Side-chain swaps in a minibinder against a DUF4364 protein

The target is a DUF4364 domain-containing protein from Acetoanaerobium.

Target sequence: MFEKSSEELALNKLYILYILNKMQLPLTNGQITNIFIENDLLDYFSLQEYLYQLKEAELVNLTNKNNLDYYSISEKGKIALNYFTNRIDSDKKESLDIFVHKNKENIIRDREVKAEFKKLADGQFDVKLEIIDNNRPYISISLNVPTNKTANIIAENWKNNASNLYSSIIETLIKKP

Starting binder: SPTAEEIAEQLLALYYGTFEGEFKAEYDELRRRFAALRHLSGEEREREARRILERLSALIERAAAQ

The two are predicted to dock like this:
Amino acid sequence: MFEKSSEELALNKLYILYILNKMQLPLTNGQITNIFIENDLLDYFSLQEYLYQLKEAELVNLTNKNNLDYYSISEKGKIALNYFTNRIDSDKKESLDIFVHKNKENIIRDREVKAEFKKLADGQFDVKLEIIDNNRPYISISLNVPTNKTANIIAENWKNNASNLYSSIIETLIKKP
Amino acid sequence: SPTAEEIAEQLLALYYGTFEGEFKAEYDELRRRFAALRHLSGEEREREARRILERLSALIERAAAQ
């Protein structure tokens, strides 16, 4: 039986950091597991050990909500990934990007996407947009708009494109000139 | 450009849990020496950080050659 070298173990942890960084969404253990198992990237038991090691080294954050653990890359994890990014072959990065794109859409689709609007007493419309996972909103937006047509367009676009809109909002808000 | 202390910190975090046997014992020693840097300052701290980085880099290379 062949042991994995420390370099192979470190590289596998970099793949996890890379995916978490690109996802820009907190993920449950099950969601991370599906990404790596469905794409034959890592075996289940190795993945669990890597997640534990990454958490202990503070390269990922673990947040518990409603008895579910959510993983996200930490600031320290982003620094480490940035420093070691050249260890990941460009072909491998391209492959990981494809996996992120495919799985991000599936994860957003499986989450509860809400878009509602109602007419207010003053004739304007209140529009509420949300993405909810296990009773936790990832984003909740309230808008006041003057017409039914505008409210409907906003709600429809949210329902059809929430993942891209969420990513755009986050990227815009964290980016500095 | 990153300092020796910054580089050592990143390597210690990435390689946490990846070593076994005598390699793990050496990793654990270097992690303890890194934590002790908080008790040093100035040139003394920088020299110790460089020594930690040198030994950590050598450890990683030796473990990779097994």

Every structure and binding outcome here comes from computation, not from measurement.

The first mutant, Y15->D in the binder's first helix, comes out far behind in the prediction. The tyrosine lies against target S6, E7 and A10 and hydrogen bonds to E7 and R87, whereas the aspartate version has no reliable bound structure. Aspartate probably falls short of the ring's reach, and it brings a negative charge near target E7.

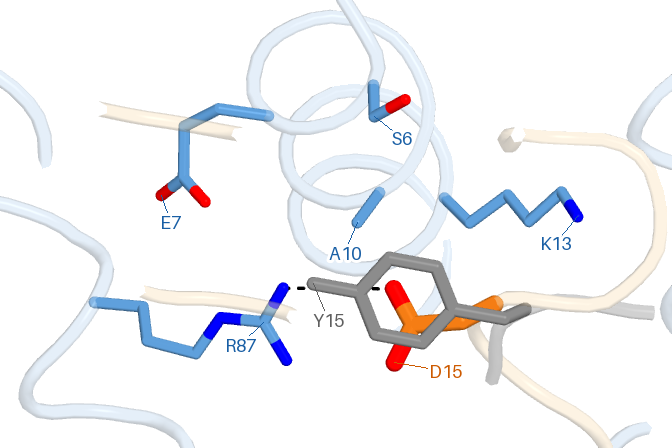
Y15->D with target S6, E7, A10, K13 and R87, showing the old side chain in gray, the new one in orange and the target in blue. These views use one predicted model apiece and draw its polar contacts as dashes; the text counts only contacts that most of the models share.

With L14->M, one position earlier, predicted binding is weaker. The binder's leucine nestles against target A10, L14 and F84, and its backbone hydrogen bonds to K13. Methionine keeps all of this except the A10 contact. A compact, branched side chain may suit this hydrophobic patch better than a flexible one.

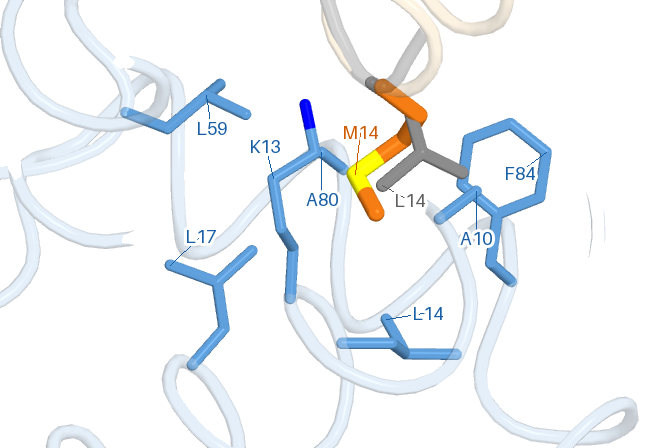
L14->M among target A10, K13, L14, L17, L59, A80 and F84.

Swapping A13->E in the same helix makes the modelled interface deteriorate sharply. Alanine rests on target L59, and with glutamate the binder cannot be placed with confidence. A longer, charged group is likely hard to fit against that leucine.

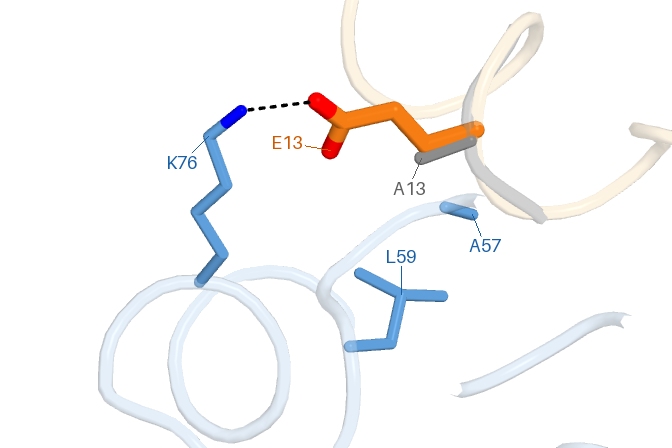
A13->E beside target A57, L59 and K76.

F19->T, in the loop after the first helix, leaves the prediction about level. Phenylalanine leans on target S6, while threonine only grazes E3 and K4. Binder T18 and E20 pick up hydrogen bonds to S6, but T18 loses its packing and Q10 loses a hydrogen bond, so the changes may cancel. The starting binder remains the best design so far.

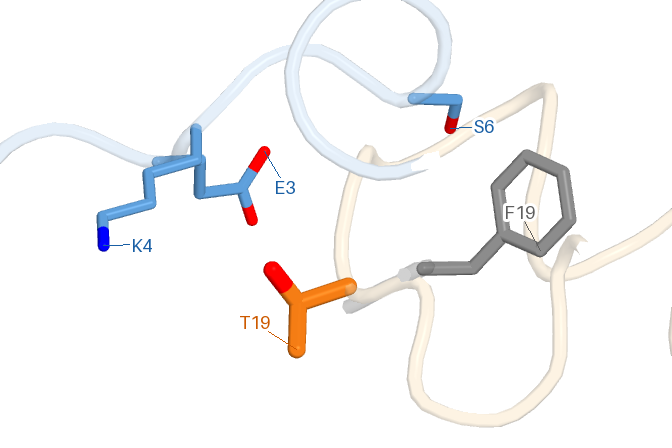
F19->T near target E3, K4 and S6.

For A64->F, in the third helix, predicted binding is much weaker. The alanine just brushes target E7, and the mutant yields no trustworthy complex. There may be too little room for a ring here.

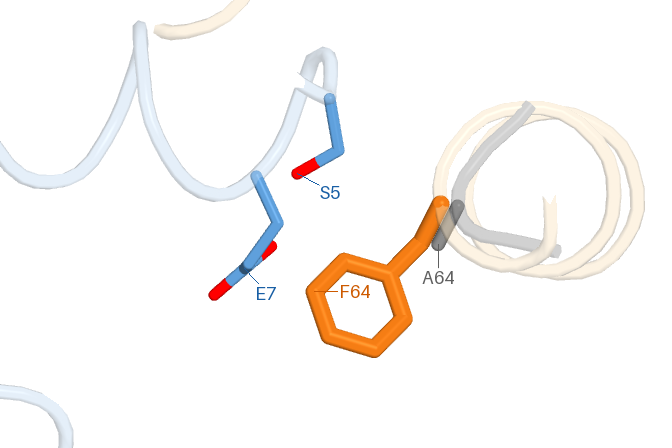
A64->F next to target S5 and E7.

The double mutant E9->R with Y15->K, both in the first helix, falls far behind in the prediction. Binder E9 forms a salt bridge with target K76 and Y15 bonds to E7 and R87, but the mutant has no dependable binding position. Each swap could put a positive charge near another, and the aromatic ring is gone too, so neither can be singled out.

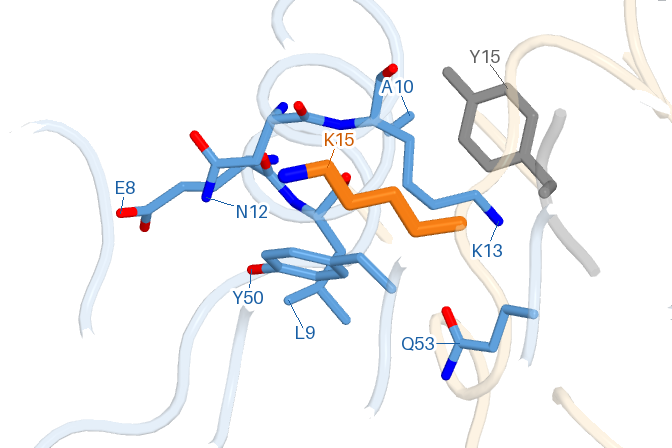
Y15->K, with the mutant overlaid on the earlier design's pose, alongside target E8, L9, A10, N12, K13, Y50 and Q53.

A58->S in the third helix makes no real difference to predicted binding. Neither side chain keeps in contact with the target, which probably explains the tolerance. Binder P2 gains a contact with target Y83, to no evident benefit.

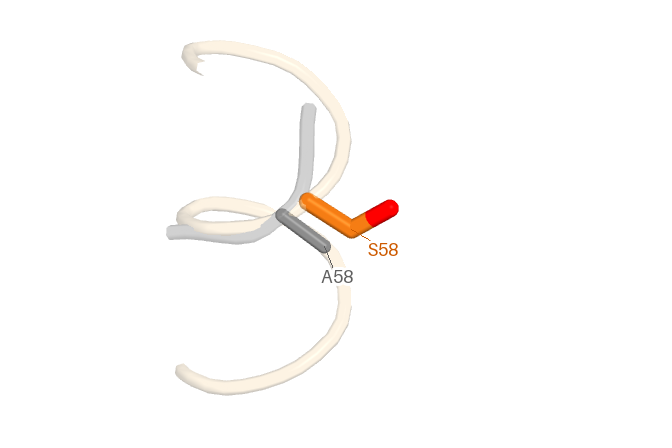
A58->S, with no target residue near enough to draw.

With A13->G, the modelled interface deteriorates. Alanine's methyl group sits on target L59, whereas glycine only skims K13, A57 and L59. In this sequence, the lost packing and glycine's lower helix propensity seem to go uncompensated.

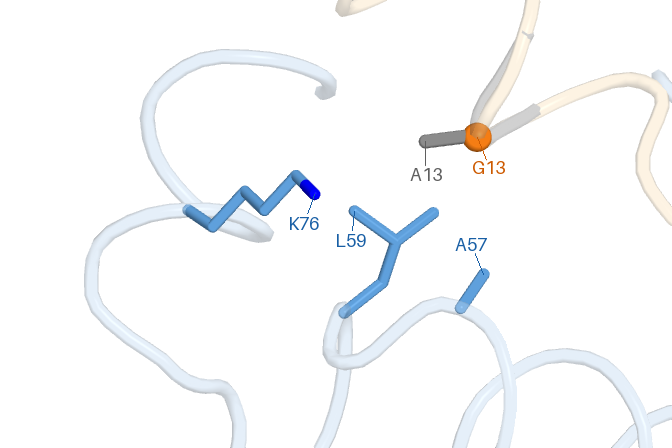
A13->G beside target A57, L59 and K76.

Pairing Q10->I with Y15->H in the first helix gives weaker predicted binding. Isoleucine retains glutamine's packing against target I79, A80 and F84 but cannot make its hydrogen bond to the A80 backbone. Histidine bonds to target S6 and gives up the tyrosine's packing and its bonds to E7 and R87. A few contacts appear elsewhere, including binder I60 against target E7, and either swap could be responsible for the drop.

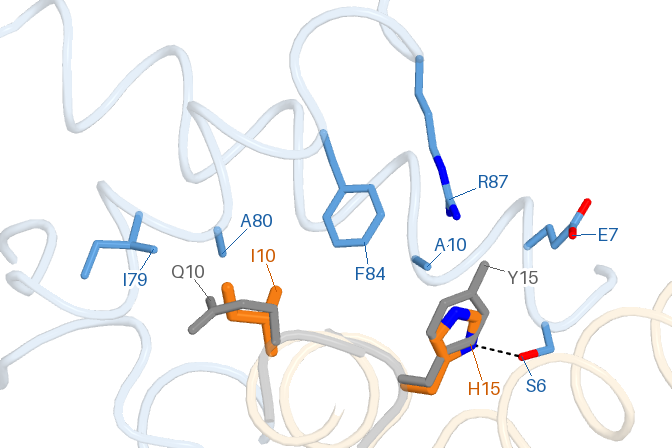
Q10->I and Y15->H with target S6, E7, A10, I79, A80, F84 and R87.

Q10->A on its own comes out far ahead in the prediction. Alanine sits against target K76, I79 and A80, giving up glutamine's F84 contact and its hydrogen bond to A80. Binder P2 now reaches target I79, L11 reaches Y83 and L14 packs against K13, although Y15 and Y16 shed some contacts. The small side chain plausibly lets the helix seat more snugly, which would be worth more than the lost bond. This becomes the best design so far, and the next mutants build on it.

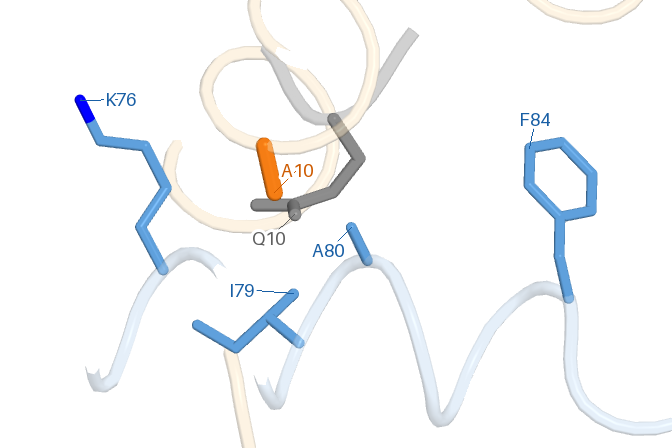
Q10->A facing target K76, I79, A80 and F84.

Adding E9->S leaves predicted binding essentially unchanged, and the swap is set aside. The salt bridge to target K76 becomes a hydrogen bond to the same lysine, so a neutral polar partner appears to be enough.

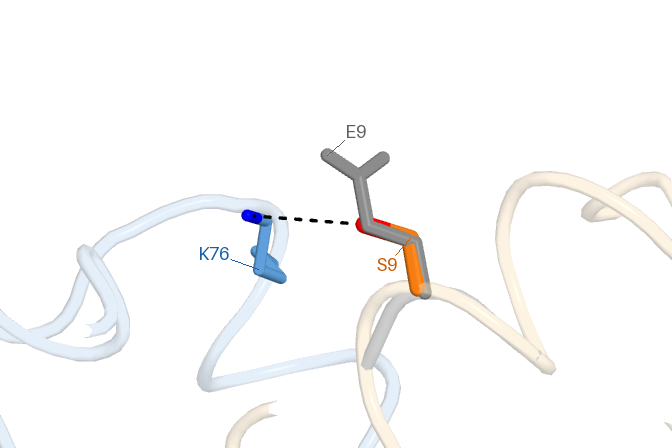
E9->S beside target K76.

When A13->G is added to the design carrying A10, the modelled interface improves. Alanine here touches target A57 and L59, while glycine again makes only glancing contact. Binder Y15 regains target S6 and Y16 regains Q53, though S57 loses a hydrogen bond to Y83 and I60 loses F84. The same swap fell behind when Q10 was present, so its effect depends on that neighbour about one turn away. Perhaps removing the methyl lets the helix settle only once position 10 is small too. G13 joins A10 in the best design so far.

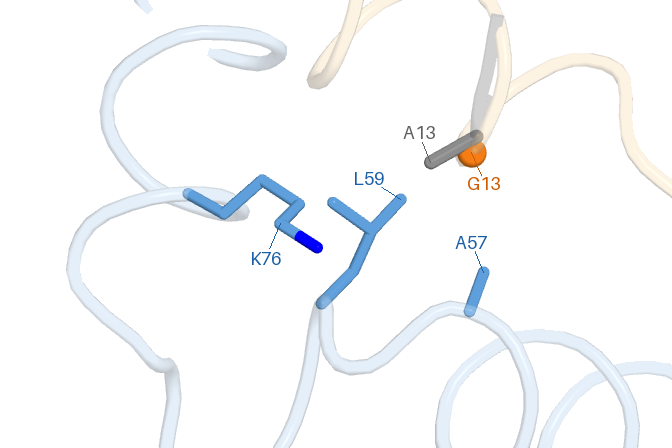
A13->G beside target A57, L59 and K76.

On this new background, L14->M comes out behind in the prediction. Methionine keeps leucine's contacts with target A10, K13, L14, L59 and F84, and even adds A80. The contacts don't explain the drop, and they suggest that losing A10 was not the whole story earlier. Leucine's shape and lower flexibility could account for both results.

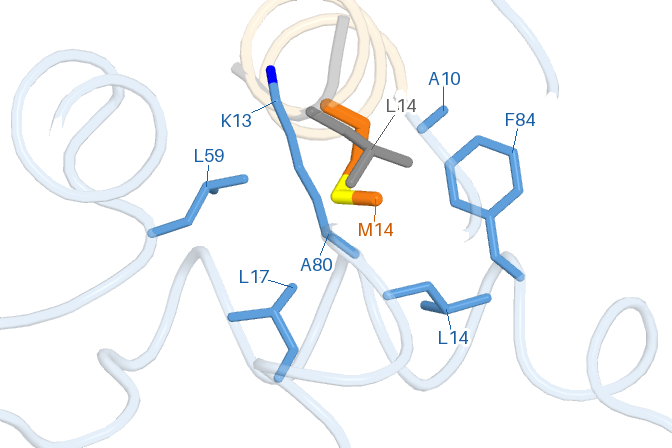
L14->M among target A10, K13, L14, L17, L59, A80 and F84.

T18->Y in the loop makes predicted binding far weaker. Threonine tucks against target S6 and L9, whereas tyrosine leaves L9 and spreads over S6, E7 and A10. Binder L14 loses target A10, and both Y15 and F19 lose S6. The ring seems to crowd its neighbours off surface they already occupy.

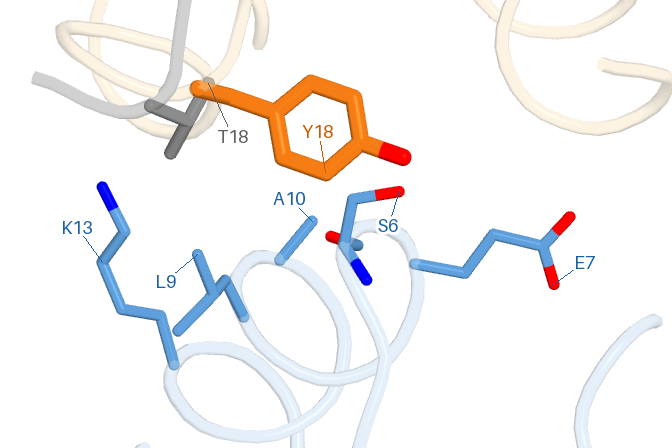
T18->Y with target S6, E7, L9, A10 and K13.

With A64->S, the prediction hardly moves, and alanine stays. Both residues rest against target E7. Together with the phenylalanine result, this suggests that size matters more than polarity at this spot on the third helix.

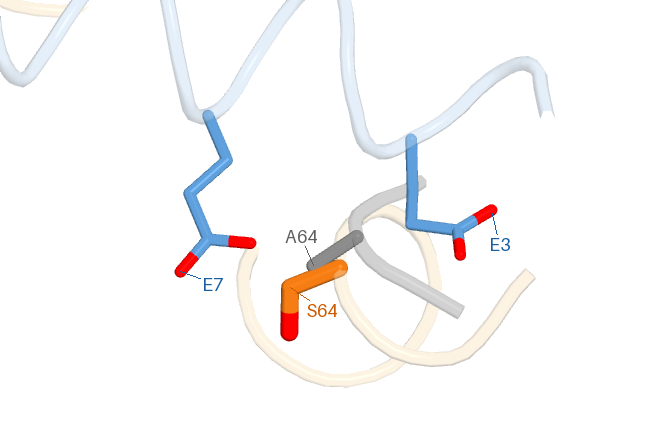
A64->S near target E3 and E7.

Combining E9->S in the first helix with S57->L in the third, the modelled interface improves, and both swaps are kept. Serine again trades the salt bridge for a hydrogen bond to target K76. At binder position 57, serine scarcely reaches target Y83, while leucine packs against it, a good match for an aromatic ring. Binder L11 also gains target A80, while Y15 loses F84 and E20 comes near the like-charged E3. The earlier neutral result for E9->S hints that leucine is the contributor, but that test lacked G13 and S57->L is never tested alone.

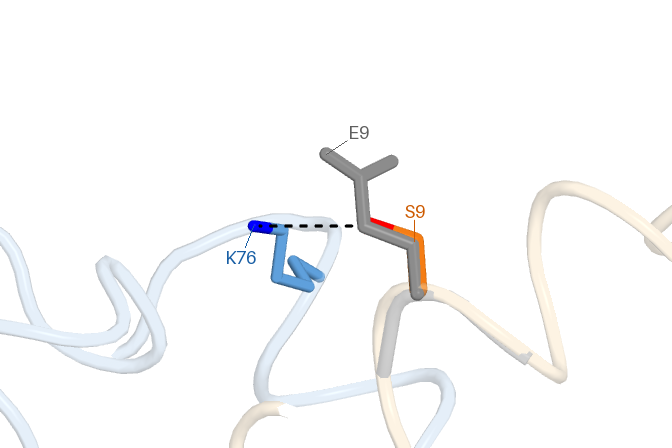
E9->S beside target K76.

The best design overall carries E9->S, Q10->A, A13->G and S57->L. It comes out far ahead of the start in the prediction, with a confidently modelled interface.

Final binder: SPTAEEIASALLGLYYGTFEGEFKAEYDELRRRFAALRHLSGEEREREARRILERLLALIERAAAQ

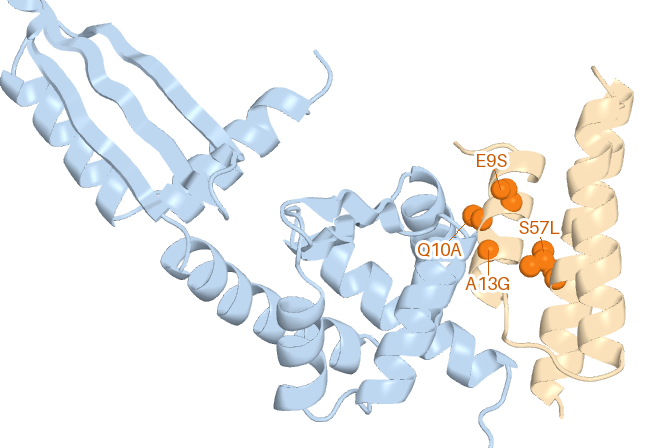
The whole final complex, with the target in pale blue, the binder in pale orange and the side chains that differ from the start as orange spheres.

For this target, the predictions favor a first helix that presents small residues next to larger hydrophobic ones. Binder position 10 does best as alanine against target K76, I79 and A80, and glycine at 13 helps only once that alanine is in place. Binder L14 is preferred over methionine in the patch formed by target A10, K13, L14 and F84. Tyrosine is favored at 15, where it covers target S6 and A10 and bonds to R87, and every mutant that replaces it falls behind in the prediction.

Around target Y83 and F84, the modelled interface relies on hydrophobic side chains from binder I7, L11, L57 and I60, though these are not tested one by one. Binder position 9 can meet target K76 with glutamate or serine, and positions 19 and 58 tolerate the swaps tried. The predictions favor a compact threonine at 18 and a small residue at 64, and they argue against large rings at either position and against acidic side chains at 13 or 15.